# A helical minibinder for a folate-pathway pyrophosphokinase

The target is 2-amino-4-hydroxy-6-hydroxymethyldihydropteridine pyrophosphokinase, an enzyme of folate synthesis, from Alphaproteobacteria. The site spans an alanine-rich helical surface, flanked by charged side chains and a loop of glycine and proline.

Target sequence: MSLIALGSNLPGPGGSPRETVTAALEALPAQGIRVVACSAWYRSAPVPPSDQPWFVNGVARVAGPPDLTPADLLARLHAVEAAFGRRRDGTRNAARTLDLDLLDVEGRVLREGAPLLPHPRLTERAFVLLPLADVAPDWRHPVTGRSVSALIADLGPLTGIERMAADGKAPAS

Starting binder, 68 residues: NELSEKERLLLILLVVARYMARRFSEEEFIEWLEEFLEDNKDKFSKEEKEYFYRVLMEKFRKEKRKAQ

Co-folded model of the target and the binder:
């Protein structure tokens, strides 16, 4: 079982952030990556706090080709990210429209190089842990043995994050 | 059989073209596609760029007609 995180907060060639992460899921099979399950989408405030728009985040459970190394799997994710590119509005340095992160590959522990596994910051991020619980509620951290529910409890009160409705509307404030 | 890296890339770009057809003009799509090919110019022969261009433009136009 392999786990990836998806994120987007800017319009791009895929459309809105929600459409962008949806398009990314549709593009993963082109890389030989089968999507087994995907979480609900979540809206989250930028971390650290900033003027950036809120993100749409999710986690997918995937299966890659059987002989693919974690480094090769990451390279395939990067190819999908690159295809979604940046906005062409005269600012070639515009923020990325799609983020794909490798969270876990079959419980492997890789402590140096790329990728680091499990993802070194997943335990700090509500926008990863909440959708992770949707698709892999029985997942345990391969180093600490901690459950997803225990990791979520460790974050304390959760602010700046919400599960999205089916139509993607932002909640009224 | 495993697809080549370039075959996989074309399949990704076909998805992008379908999504762009919903929101972008043909001119905007051409500009995006030419930038993508320029950013990756060391990976493409002239013939491969022409093939990608033709296939992706055909896909975009087909999807644009469906969106009307």
């Amino acid at each position: 079982m392999s786990l990836i995180a998806l994120g987007s907060n800017l319009p791009g060639p895929g459309g809105s952030p929600r459409e962008t992460v949806t398009a990314a899921l549709e593009a993963l099979p082109a890389q030989g990556i089968r999507v087994v399950a995907c979480s609900a989408w979540y809206r989250s405030a930028p971390v650290p706090p900033s003027d950036q728009p809120w993100f749409v985040n999710g986690v997918a459970r995937v299966a890659g080709p059987p002989d693919l190394t974690p480094a090769d799997l990451l390279a395939r994710l990067h190819a999908v990210e690159a295809a979604f590119g940046r906005r062409r509005d005269g600012t070639r340095n515009a923020a990325r429209t799609l983020d794909l992160d490798l969270l876990d590959v079959e419980g492997r522990v890789l402590r140096e190089g790329a990728p680091l596994l499990p993802h070194p910051r997943l335990t700090e991020r509500a926008f990863v842990l909440l959708p992770l619980a949707d698709v892999a509620p029985d997942w345990r951290h391969p180093v600490t043995g901690r459950s997803v529910s225990a990791l979520i409890a460790d974050l304390g009160p959760l602010t700046g994050i919400e599960r999205m409705a089916a139509d993607g509307k932002a909640p009224a404030s | 059989n495993e697809l080549s890296e370039k075959e996989r890339l074309l399949l990704i770009l076909l998805v992008v073209a379908r999504y762009m057809a919903r929101r972008f003009s043909e001119e905007e799509f051409i500009e995006w596609l030419e930038e993508f090919l320029e950013d990756n110019k060391d990976k493409f022969s002239k013939e491969e760029k022409e093939y990608f261009y033709r296939v992706l433009m055909e896909k975009f136009r087909k999807e644009k007609r469906k969106a009307q």

All structures and binding effects here are computed estimates that await experimental confirmation. Each design is compared with its parent, the best design up to that point.

## The three binder helices

If you make Val16Pro in helix 1 of the binder, predicted binding drops sharply. Valine rests against target Ala83 and Phe84. Proline keeps Phe84 and reaches Pro13 but gives up Ala83, while binder Leu11 and Phe24 lose their contacts. Lacking a backbone NH, proline probably distorts the helix.

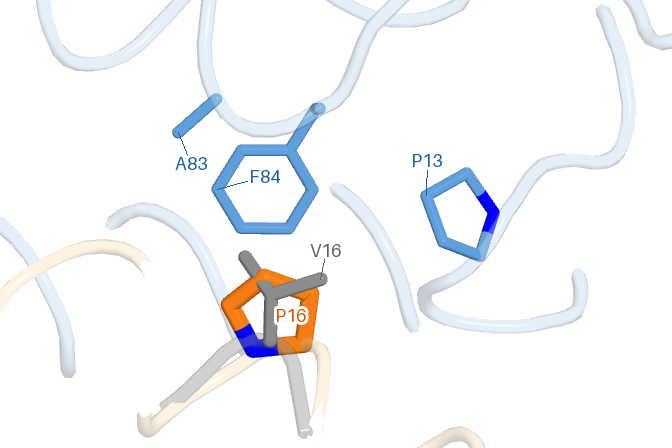
Val16Pro near target Pro13, Ala83 and Phe84, with the old side chain gray, the new one orange and target residues blue. Here and below, any dashes link polar atoms that lie close in one sampled model; the text goes by what most predictions agree on, which may be fewer bonds.

The predicted outcome for Trp32His, in helix 2, is a gain. Tryptophan only grazes target Pro13 and Ala83. Histidine lies against Pro13 and Phe84 and hydrogen-bonds to the Ala83 backbone, and binder Phe36 gains contact with Ala82. The smaller, polar ring seems to fit this edge better. This design becomes the parent.

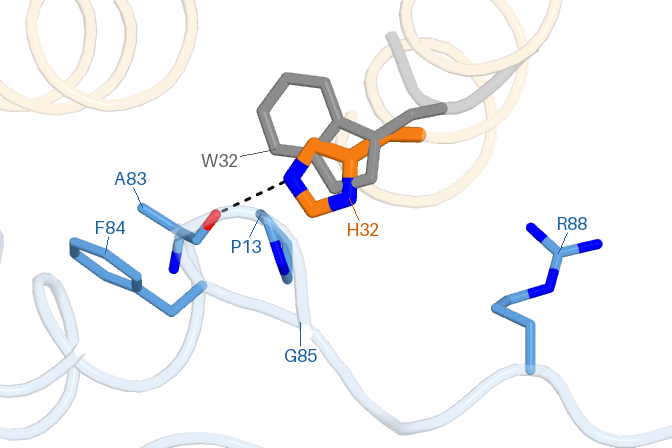
Trp32His beside target Pro13, Ala83, Phe84, Gly85 and Arg88.

Leu56Gly versus the parent gives the parent the advantage in modelled binding. Neither residue at this helix 3 position holds a target contact, yet binder Leu13, His32 and Phe36 lose theirs with Ala83, Phe84 and Ala82, respectively. Flexible glycine may loosen the fold that supports them.

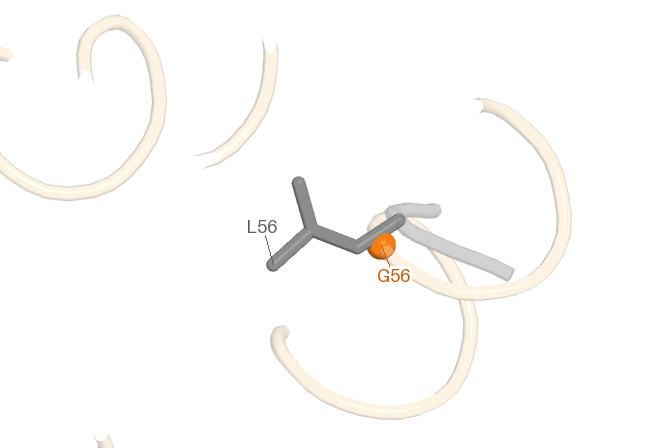
Leu56Gly, with no target residue close enough to draw.

After Glu35Val, computed binding remains comparable. The change removes a salt bridge from helix 2 to target Arg88, and valine offers no replacement. Competition from water may leave that ion pair worth little. The parent keeps Glu35.

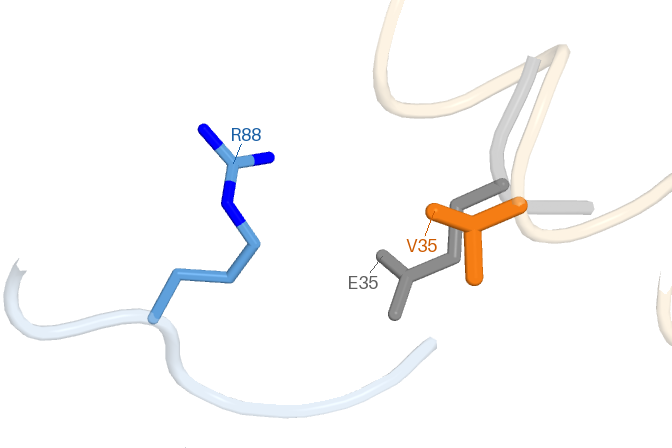
Glu35Val opposite target Arg88.

## The contact face of helix 1

With Glu2Gln/Leu11Asn/Val16Ser/Arg23Lys, predicted binding falls steeply. Gln2 adds a hydrogen bond to target Arg76, but Asn11 only skims Ala30, where leucine sat firmly. Ser16 trades nonpolar contact with Ala83 and Phe84 for a hydrogen bond to the Ala83 backbone. Lys23 touches Gly15 and abandons the salt bridge to Glu19. Polar groups on a nonpolar surface are a plausible cause, though the changes cannot be separated.

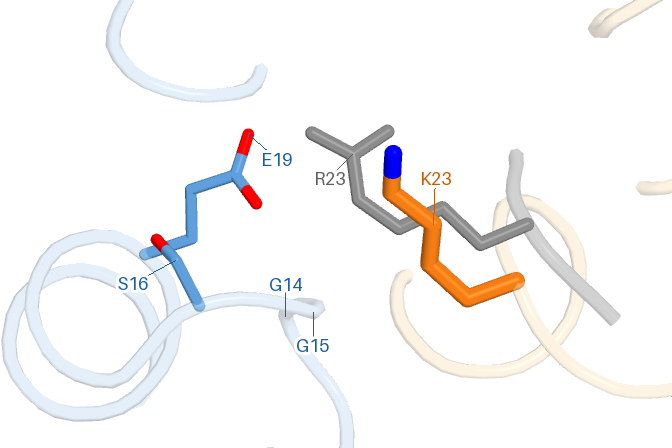
Arg23Lys near target Gly14, Gly15, Ser16 and Glu19.

For Ile12Val/Arg18Lys/Arg23His/Phe36Tyr, the modelled result is a gain. Val12 keeps target Gln31, Val80 and Ala83, exchanging Ala79 for Ala30. Lys18 preserves the salt bridge to Glu26, and Tyr36 still covers Ala82 and Ala83. His23 replaces the Glu19 salt bridge with a hydrogen bond, settles against Gly14 and Gly15, and bonds to the Gly14 backbone.

Binder Val16 now reaches target Pro13 and Met20 forms a backbone hydrogen bond with it, although His32 lets go of it. A closer fit to this loop may explain the gain, but no single change can take the credit. All are carried into the new parent.

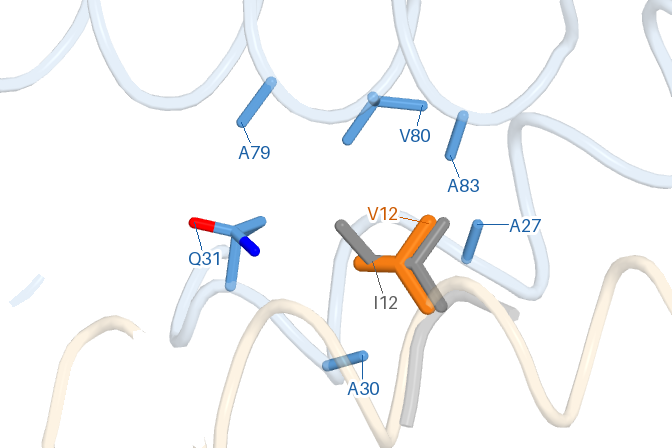
Ile12Val among target Ala27, Ala30, Gln31, Ala79, Val80 and Ala83.

Val12Phe/Val16Phe/Lys18Asn/Met20Ile versus the parent strongly favors the parent in predicted binding. The variant has no reliably modelled placement, so its contacts are unknown. Aromatic rings may crowd the surface both valines occupied, asparagine cannot form a salt bridge with target Glu26, and isoleucine brings a branched side chain beside Pro13. Any of these could contribute.

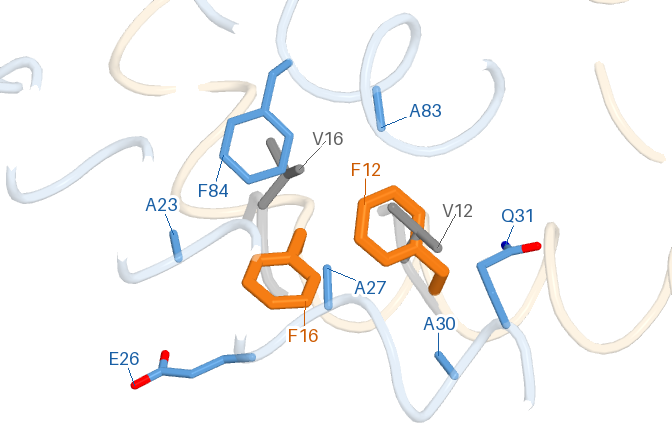
Val12Phe and Val16Phe with target Ala23, Glu26, Ala27, Ala30, Gln31, Ala83 and Phe84.

Computed binding after Glu2Tyr/Leu11Ile/Val16Trp/Tyr36Trp deteriorates greatly. Tyr2 forfeits the salt bridge this parent makes to target Arg76, while Ile11 retains Ala30. Trp16 touches Pro13 but loses Ala83 and Phe84, and Trp36 hardly reaches Ala82 and Ala83. Binder Arg8 also loses its hydrogen bonds to Gln31. The bulky rings may prop the surfaces apart.

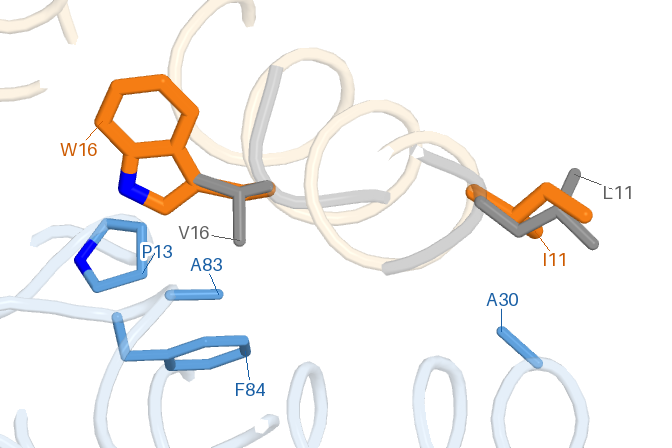
Val16Trp and Leu11Ile near target Pro13, Ala30, Ala83 and Phe84.

## Loops and margins

If you make Phe24Lys, in the loop after helix 1, predicted binding stays put. Phenylalanine covers target Gly12, Pro13 and Gly15, whereas lysine merely brushes Gly12, and binder His23 loses its hydrogen bond to Glu19. These contacts appear dispensable, and the parent is retained.

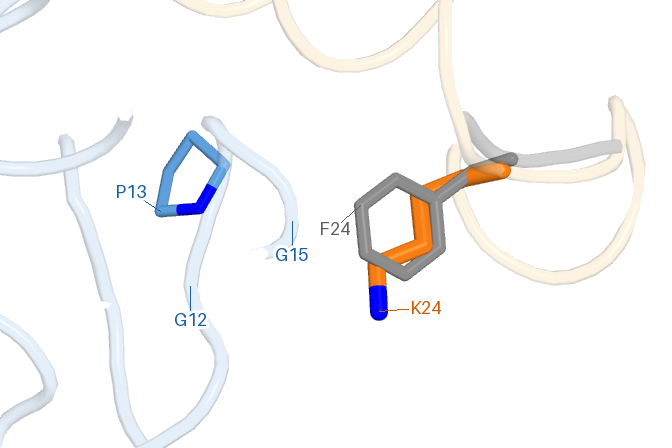
Phe24Lys beside target Gly12, Pro13 and Gly15.

The computed outcome for Asn1Met is a wash. Neither side chain at the binder's N-terminus engages the target steadily, so the added nonpolar surface seems to have nothing to meet. Asn1 stays.

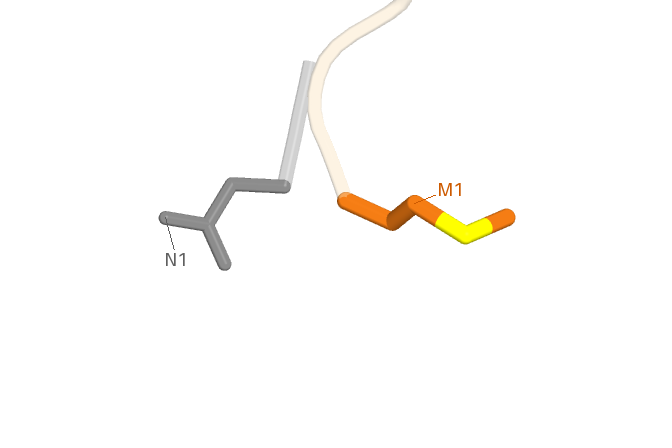
Asn1Met, with no target residue within drawing range.

Ser45Thr versus the parent is a tie in modelled binding. This binder loop position makes no lasting target contact with or without the extra methyl group, and serine is kept.

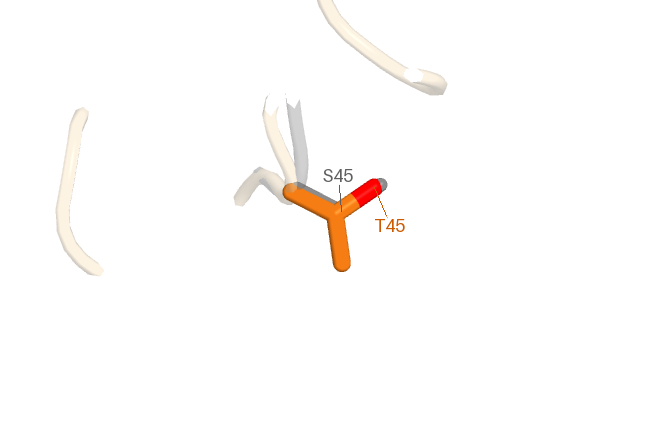
Ser45Thr, with no target residue near enough to show.

After Glu2Asp/Leu13Ile/Tyr36Ile/Asp39Val, predicted binding deteriorates severely. The shorter Asp2 loses the salt bridge to target Arg76, Ile13 loses Ala83, and Ile36 keeps Ala83 but not Ala82. Position 39 makes no steady contact either way. Binder Val16 and His23 also slip from Pro13 and Gly14, respectively, though His32 regains Pro13. The added β-branched residues may shift the helices, but their individual effects are unresolved.

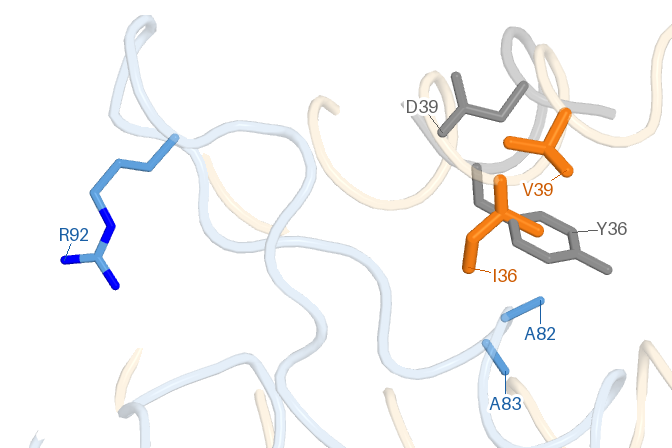
Tyr36Ile and Asp39Val with target Ala82, Ala83 and Arg92.

Making Arg8Gln, early in helix 1, leaves expected binding about level. Arginine hydrogen-bonds to target Gln31 but also sits near the like-charged Arg76. Glutamine only lightly touches these residues and Ala30. Lost bonds and relieved repulsion may cancel, and the parent keeps Arg8.

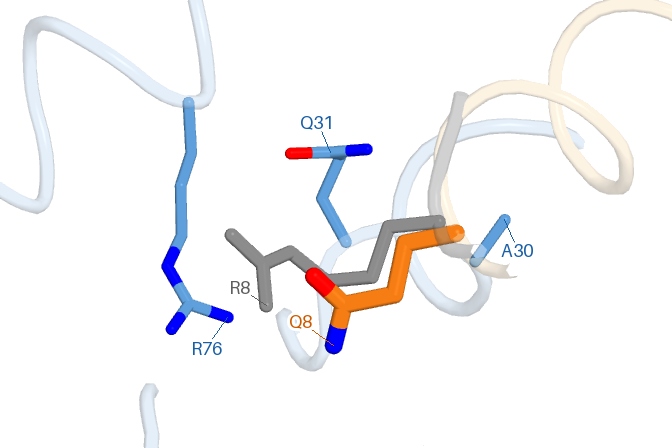
Arg8Gln near target Ala30, Gln31 and Arg76.

## The surface around target Ala83

The predicted outcome for Val16Ala is a loss. Alanine still meets target Ala83 and Phe84 but no longer reaches Pro13. Binder Met20 gains Phe84 while losing its backbone bond to Pro13, and Tyr19 leaves Gly14. Together with the other variants at position 16, this suggests a space that valine fills without crowding the target or disturbing the helix.

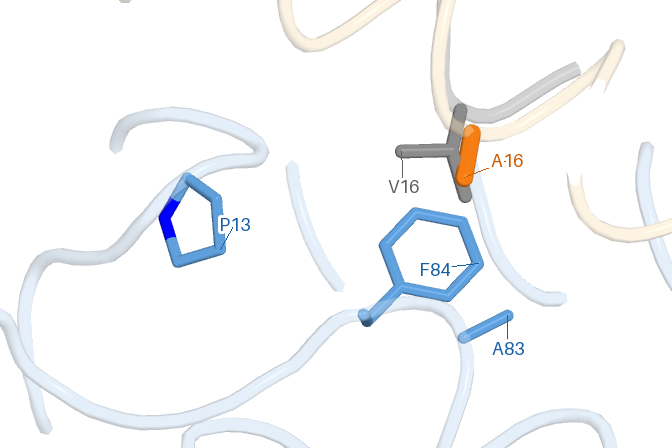
Val16Ala beside target Pro13, Ala83 and Phe84.

Val12Phe alone versus the parent gives the parent a large advantage in computed binding. Valine nestles among target Ala30, Gln31, Val80 and Ala83, whereas the phenylalanine design finds no dependable bound arrangement. The hollow probably accepts valine or isoleucine but is too small for a ring. This change could by itself account for the loss in the earlier combination containing it.

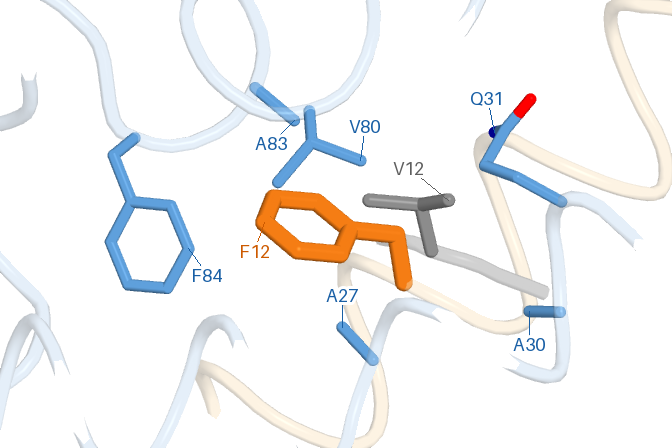
Val12Phe among target Ala27, Ala30, Gln31, Val80, Ala83 and Phe84.

## The interface as a whole

The best design carries Ile12Val/Arg18Lys/Arg23His/Trp32His/Phe36Tyr. Its interface is confidently modelled, and it is predicted to bind far better than the starting binder.

Final sequence: NELSEKERLLLVLLVVAKYMARHFSEEEFIEHLEEYLEDNKDKFSKEEKEYFYRVLMEKFRKEKRKAQ

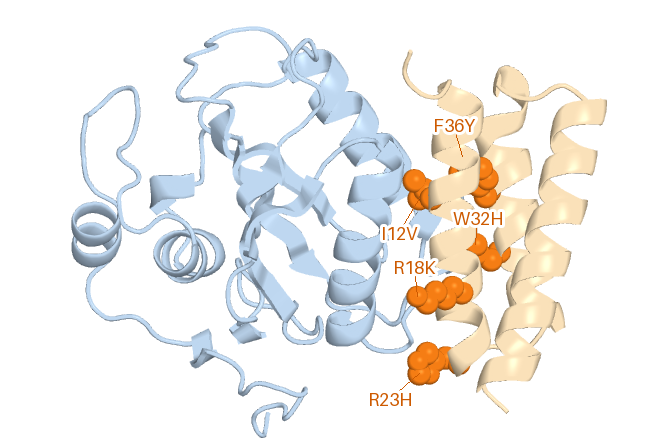
The final complex, with the target pale blue, the binder pale orange and side chains that differ from the start as orange spheres.

The predictions favor compact nonpolar side chains at the center of helix 1: binder Val12 between the target helices, and Val16 spanning target Pro13, Ala83 and Phe84. At binder position 32 they favor histidine, which can hydrogen-bond to the Ala83 backbone. Support for His23 against the glycine-rich loop, Lys18 opposite Glu26, and Tyr36 over Ala82 and Ala83 comes only from changes made together.

Binder positions 1, 8, 24, 35 and 45 each tolerate the substitution tried. The predictions argue against phenylalanine at 12, proline or alanine at 16, and glycine in place of Leu56, which seems to support the interface from within the fold. Serine and aromatic rings at 16 are also suspect, though seen only in combinations.